Q: How does this nanobody sit on its target, an acetoacetate decarboxylase family protein from Nocardioides?

Target: MAFPSPPWHLRGHLWGSLFRAEPPGERAGVFAVAFVEYRPGGTLDYSELLVARRADEGGLALRVRDLWVDSETSREGGRALWDLPKEMATFTHAPGGLGLVDRTFWSAADGGGQPLATAEFLDTSALALRGPLRGSTRQPTLAAGTRVATVQGSARGLPALAHWSFDARGPLGWLAGRHPFLSFRLRDFAVTFE

Starting design: EVQLVESGGGLVQPGGSLRLSCAASGRTSSLFVMAWYRQAPGKGRELVAGISGFGRTKYADSVKGRFTISRDNAKNTLYLQMNSLRPEDTAVYYCAAPLLYADPSGSGYFGIEYYWGQGTLVTVSS

The two are predicted to dock like this:
């Protein structure tokens, strides 16, 4: 399957939360979990569910642990270009609210129909200032190397309220029953991933 | 625990101006975000303009450039200056303040409660 060459210029919205958790076979730590809507006007448009932790104790780079998308082009490109562990999923995304305070529902299920996660967010990011975004991912490769990708751009970000539910029998069952300690919305992000 | 009272509505010709006021009383320190909504006959309420305690604003596309929202925190009063009025601006205008809250038990559940005024009618007609 063909996919766009880097860099990818992506635009959209992100709804994210931070959790303290301990996945099976991994050290306990802080995990970021986010739903992302990549909107038309960028290199690709699709929906995404992301789970990541810090790649290194002293650094700011992230290691993506789980990643689901509803675009086969994004799945193949992300795997080939950045060693991101993208799998196929289906999404329901219901934006709402009264125009100033957004109330958003998300859900995702894997390719076999197994529920992954649902979330509800409440935020006032319509009033947020635009600020810079910088980040990177560090993914191990089969050749004992490390694939580094960078993200830079901007977004309109503010704290949010969030409620999550994770299916106990699914691949995110280790998050079941946990509640985030920090949640946020990134509205109208515009980023370059390379 | 918060009361919102609008005033300043009335009949005005197309192209005219009105200034709406909303006096807030009670526990006004909790009013971080305030807004004007409007409801035309047979339609749902829609956001006209919103403002944060730090002065950030948002406007509906249909009123940008014509309406200005402001607040006077010392007087606990919200304003809407409406210029270049059109017949389609005819509606009952409501002052509103959303209050966001989280379940204090730490369960992750949350909610929103809106405080609304009684509304003030604006009619734009020749």
């Amino acid at each position: 399957m063909a996919f766009p060459s880097p860099p990818w210029h992506l635009r959209g919205h992100l709804w994210g939360s931070l959790f303290r958790a301990e996945p099976p076979g991994e050290r306990a730590g802080v995990f970021a979990v986010a739903f992302v809507e990549y909107r038309p006007g960028g290199t690709l448009d699709y929906s995404e569910l992301l789970v990541a932790r810090r790649a290194d104790e002293g650094g700011l780079a992230l290691r993506v642990r789980d990643l689901w998308v509803d675009s086969e082009t994004s799945r193949e490109g992300g795997r080939a270009l950045w060693d991101l562990p993208k799998e196929m999923a289906t999404f329901t995304h219901a934006p709402g609210g009264l125009g100033l305070v957004d109330r958003t529902f998300w859900s995702a299920a894997d390719g076999g129909g197994q529920p992954l996660a649902t979330a509800e967010f409440l935020d006032t990011s319509a009033l947020a200032l635009r600020g810079p975004l910088r980040g990177s991912t560090r993914q191990p490769t089969l050749a004992a190397g490390t694939r580094v990708a960078t993200v830079q751009g901007s977004a309109r970000g503010l704290p949010a309220l969030a409620h999550w539910s994770f299916d106990a029998r699914g691949p995110l069952g280790w998050l079941a029953g946990r509640h985030p300690f920090l949640s946020f919305r990134l509205r109208d992000f515009a980023v370059t991933f390379e | 625990e918060v009361q919102l009272v609008e005033s300043g509505g009335g009949l005005v010709q197309p192209g005219g101006s009105l200034r709406l006021s909303c006096a807030a009383s009670g526990r006004t320190s909790s009013l971080f975000v305030m807004a004007w909504y409007r409801q035309a006959p047979g339609k749902g309420r829609e956001l006209v303009a919103g403002i944060s305690g730090f002065g950030r604003t948002k406007y509906a596309d249909s009123v940008k450039g014509r309406f200005t929202i402001s607040r006077d925190n010392a007087k606990n009063t919200l304003y809407l200056q409406m210029n270049s009025l059109r017949p389609e601006d005819t509606a009952v205008y409501y002052c509103a303040a959303p209050l966001l809250y989280a379940d204090p038990s730490g369960s992750g559940y949350f909610g929103i409660e809106y405080y609304w005024g009684q509304g003030t009618l604006v009619t734009v007609s020749s």

A: It covers a largely hydrophobic surface. In CDR3, F110 lies across target strand residues E120 to L122 and L161 to H163. CDR1 and CDR2 meet the area around target L100 and L127, while the framework rests against the target's L98 loop. All structures and binding changes here are computed rather than measured, and numbering is sequential along each chain.

Q: Does A102E/F110L weaken or strengthen the binder's grip?

A: Neither, the predicted grip is essentially unchanged. L110 keeps the phenylalanine's contacts and adds a backbone hydrogen bond to target R103, while E102 only grazes the surface. Binder V33 and S52 gain contacts, but Y37 loses target L98. The start remains the parent sequence, which only an improved variant displaces.

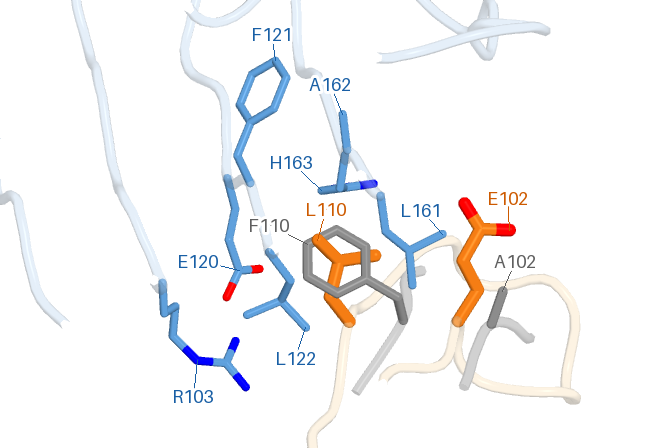
F110L and A102E near target R103, L122 and L161, with old side chains gray, new ones orange and target residues blue. In every panel, a dashed line is a polar contact in that particular model; the description keeps to bonds found in a majority of the models.

Q: Is R56S/G108D/Y114F tolerated without loss of affinity?

A: No, predicted affinity is lost. In CDR2, S56 gains a hydrogen bond to the target's L127 backbone, and F114 still meets target L98. However, binder S107 loses its backbone bond to target H179, and Y37 its packing against target L98, which may outweigh the gain.

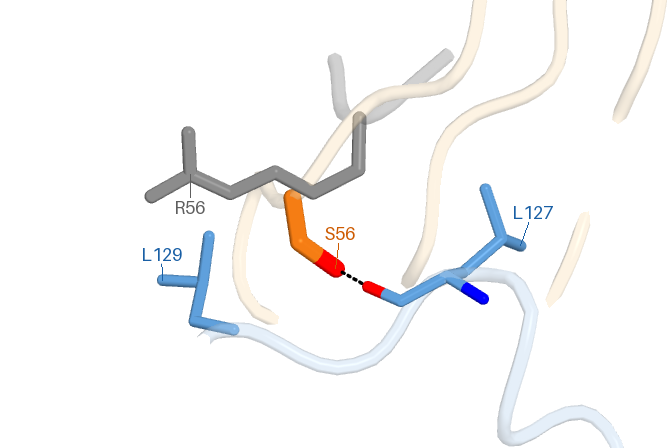
R56S beside target L127 and L129.

Q: Is the F110L/I112V/Y114D variant going to bind worse?

A: Yes, far worse in the prediction, with no reliable pose to inspect. In the parent sequence, these CDR3 residues cover target L98, V101 and L122. Shrinking two and charging the third plausibly removes too much hydrophobic cover.

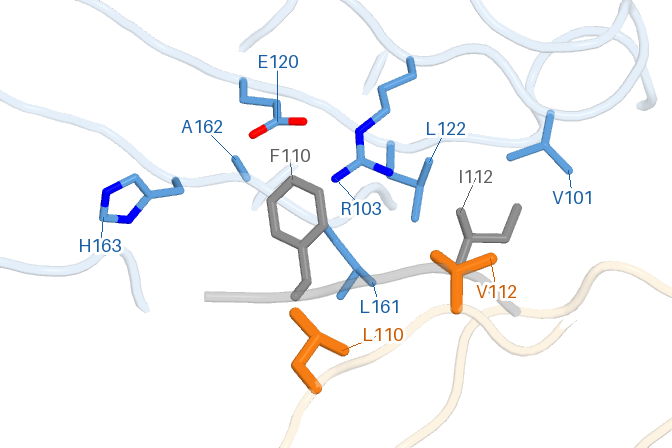
F110L and I112V laid onto the parent sequence's pose, near target V101, L122 and L161.

Q: Does S52N/F110L reduce affinity?

A: No, it greatly raises predicted affinity. In CDR2, S52 hardly reaches target L127, whereas the longer asparagine rests against it and hydrogen bonds to its backbone. L110 again bonds to target R103, and binder Y37 again loses target L98. Since F110L brings no gain alongside A102E, N52 is the likelier cause, though it is not tested alone. This becomes the parent sequence.

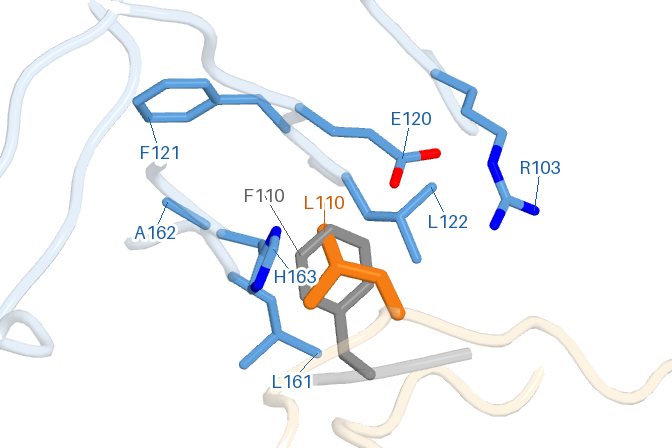
F110L among target R103, E120 to L122 and L161 to H163.

Q: Is M34Y/N52W/S107L harmful or helpful?

A: Very harmful, according to the prediction, and no dependable pose emerges. Tryptophan may be too bulky for N52's place against target L127. Binder M34 has no steady target contact, so tyrosine might instead disturb the nanobody's core. S107, whose backbone bonds to target H163 in the parent sequence, also changes, leaving the cause unresolved.

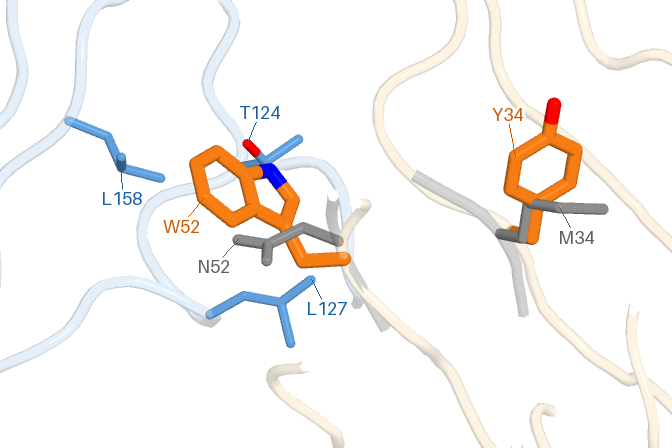
N52W and M34Y with target T124, L127 and L158.

Q: Does K58Y/G108D/I112V loosen or tighten the grip?

A: It tightens the modelled grip. Y58 stays against target L100 but loses the lysine's bond to G99, V112 keeps only target L122, and D108 makes no steady contact. The benefit may be indirect: binder L100 now reaches target D123, and Y114 bonds to the target's L98 backbone. All three replacements carry forward.

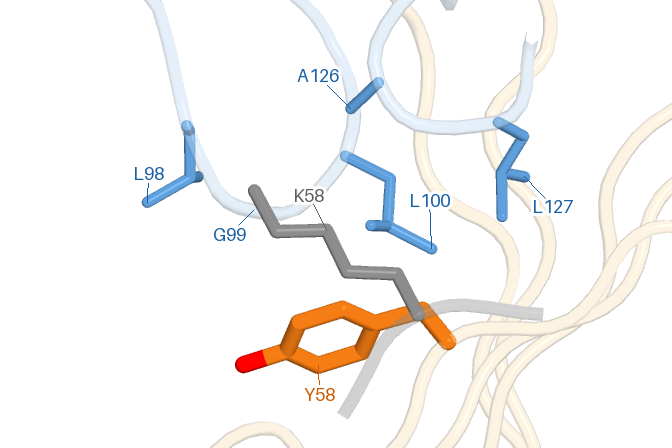
K58Y near target G99, L100 and A126.

Q: Can the binder take V33Y/G50V/Y114W without losing affinity?

A: No, predicted affinity falls sharply, and the binder cannot be placed with confidence. V33 in CDR1 and G50 in CDR2 both lie by target L127, while Y114 holds target L98. Every replacement adds bulk, so crowding is a reasonable guess.

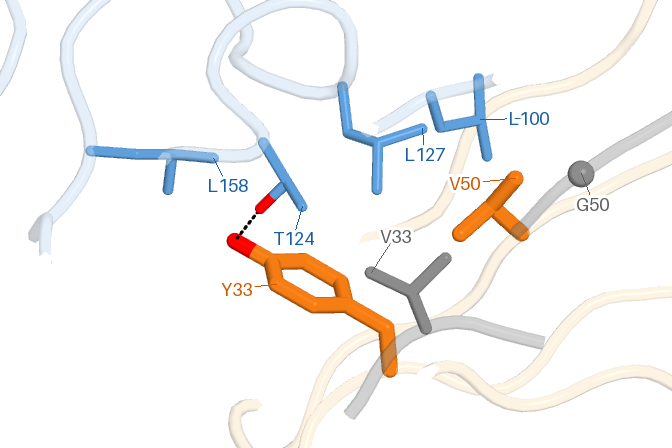
V33Y and G50V with target L100, T124, L127 and L158.

Q: Will the R56G/Y58K/Y109P variant bind worse?

A: No, it is predicted to bind better. G56 largely withdraws from target L127 and L129, the restored K58 meets target G99 and A126, and P109 keeps target H163 but not H179. Binder L100 gains target T124, though V112 and Y114 lose interactions. The contacts do not readily explain the gain; glycine and proline may suit the loop shapes. This is the new parent sequence.

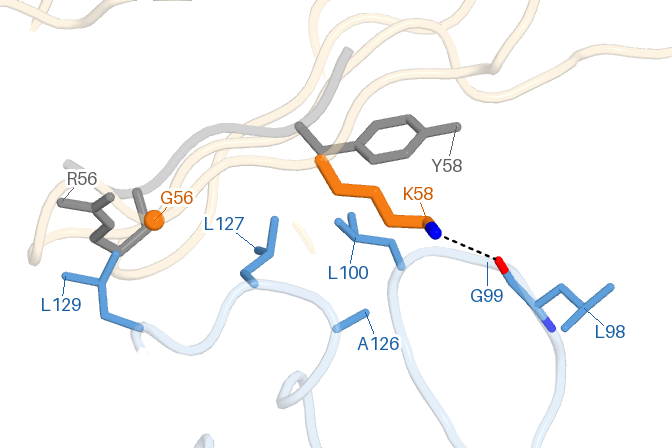
Y58K and R56G near target G99, A126, L127 and L129.

Q: Does T57Y/L100S lower affinity?

A: Yes, it lowers computed affinity. Binder L100, in CDR3, lies against target V101 and L122 to T124, whereas serine only brushes the surface. Position 57 stays marginal either way, so lost hydrophobic packing is the likelier explanation.

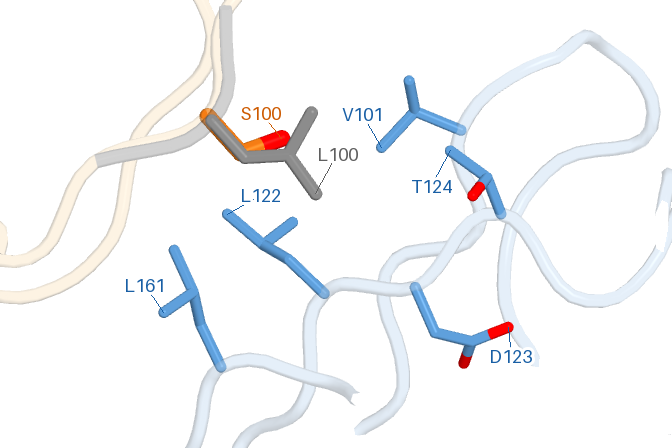
L100S beside target V101, L122, D123 and T124.

Q: Does G56V/K58T/Y101I help or harm?

A: It is predicted to harm. V56 settles against target L127 and L129, and T58 trades target G99 and A126 for L127. I101 remains peripheral. Binder Y114 regains its hydrogen bond, but binder L100 loses target D123 and T124, which may matter more.

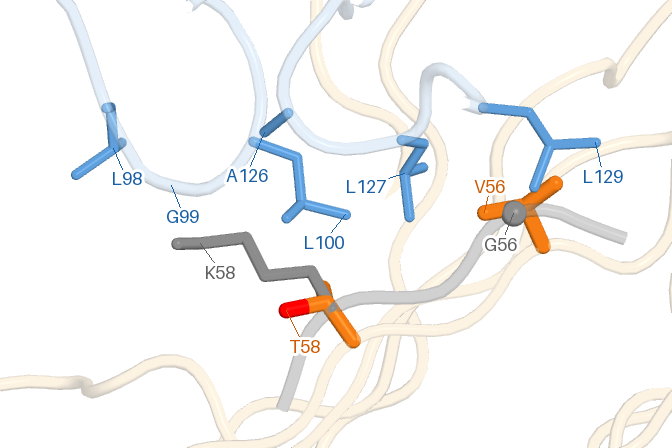
K58T and G56V near target G99, A126, L127 and L129.

Q: Does V33L/T57W strengthen or weaken the grip?

A: It weakens the predicted grip. L33 touches target L100, T124 and L127 just as valine does, and W57 merely skims target L127. The contacts offer no clear reason, although both side chains are larger.

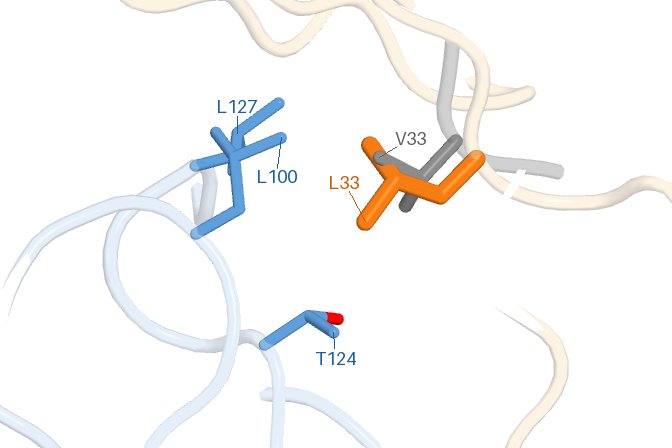
V33L against target L100, T124 and L127.

Q: Is L99V/S105D tolerated?

A: Yes, with expected affinity about unchanged. Neither CDR3 position touches the target steadily before or after, which probably explains the tolerance, although binder L100 loses target T124. The parent sequence stays.

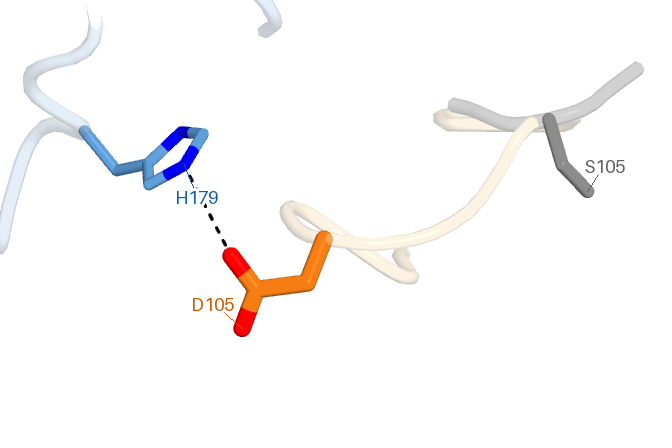
S105D near target H179, with the old binder laid onto the new pose.

Q: Is the G56A/K58E/L110D variant going to bind worse?

A: Yes, it is predicted to bind far worse. D110 keeps target L161 and bonds to the A162 backbone, but loses R103, E120 to L122 and H163. A carboxylate probably suits this leucine-lined patch poorly, especially near target E120. A56 also adds contact with target L127 and L129, and E58 shifts to target L100, so the blame may be shared.

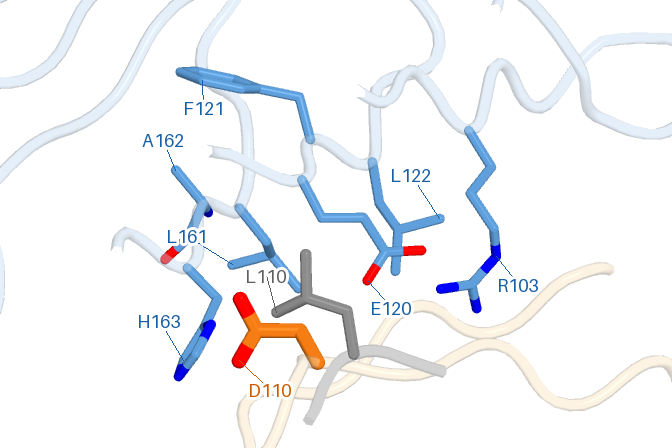
L110D among target R103, E120, L122, L161 and A162.

Q: Does T57S/Y101K/A102F reduce affinity?

A: No, it leaves predicted affinity about as it is. All three positions stay at the fringe, 57 by target L127 and the others by target L161, which may be why such different chemistry is accepted. None carries forward.

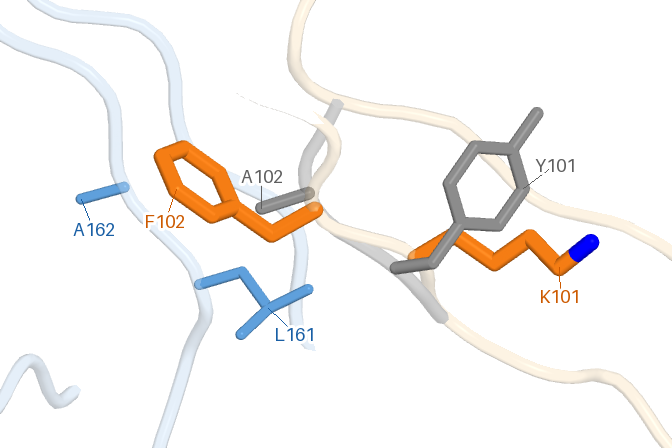
A102F and Y101K beside target L161 and A162.

Q: Is G56M/Y101L harmful or helpful?

A: Harmful, the prediction suggests. M56 reaches target L127, L129 and L158, while L101 remains peripheral. But binder N52 loses its bond to target L127, F54 loses target L158, and binder L100 loses target D123. Methionine may win its contacts at its neighbours' expense.

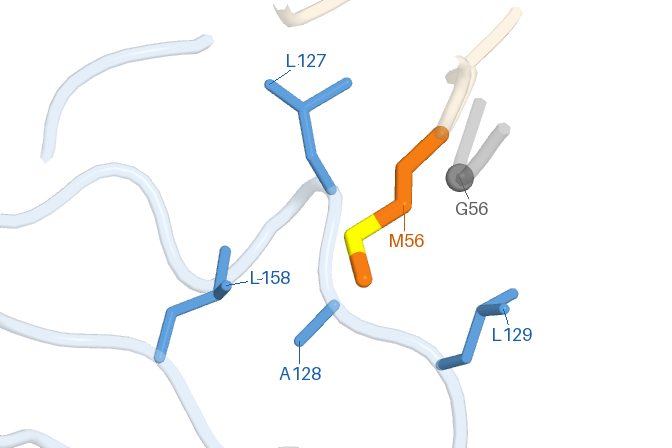
G56M near target L127, A128, L129 and L158.

Q: Which design comes out best overall?

A: The one carrying S52N/R56G/G108D/Y109P/F110L/I112V. It is predicted to bind far better than the start, with a confidently modelled interface.

Final design: EVQLVESGGGLVQPGGSLRLSCAASGRTSSLFVMAWYRQAPGKGRELVAGINGFGGTKYADSVKGRFTISRDNAKNTLYLQMNSLRPEDTAVYYCAAPLLYADPSGSDPLGVEYYWGQGTLVTVSS

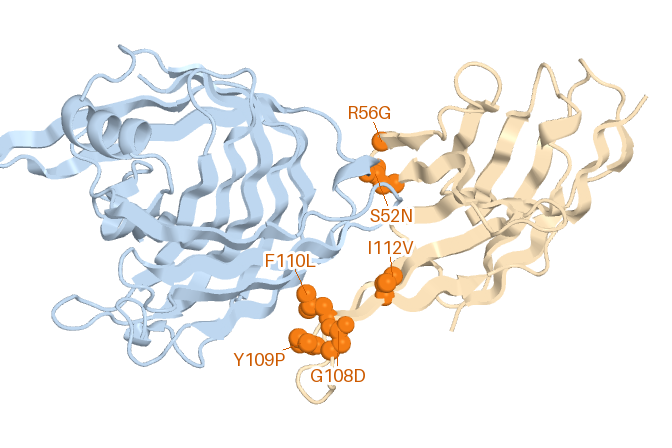
The final complex, with the target pale blue, the binder pale orange and side chains that differ from the start as orange spheres.

Q: What does this target want from a binder?

A: The predictions favor hydrophobic cover reinforced by backbone hydrogen bonds. In CDR3, that means leucine or phenylalanine at 110, across target L122 and L161, and leucine at 100, against target V101 and L122. Around target L127, they favor a compact valine at binder position 33 and a hydrogen-bonding asparagine at 52. Binder F32 and F54 cover target L158, while L47 and P98 meet target L100.

Binder G56, K58 and P109 are favored as a set. D108 forms a salt bridge with target R103 in the final design, but also lies near the like-charged target E120, so its own worth is uncertain. Binder positions 99, 102 and 105 appear permissive.

The predictions argue against aspartate at 110, serine at 100, thinning several hydrophobic CDR3 contacts at once, and extra bulk at 33, 50 or 52. Variants that put a side chain back at 56 gain local contacts yet fare worse. Each warning rests on replacements made in combination, so it is firmer for the combination than for any single position.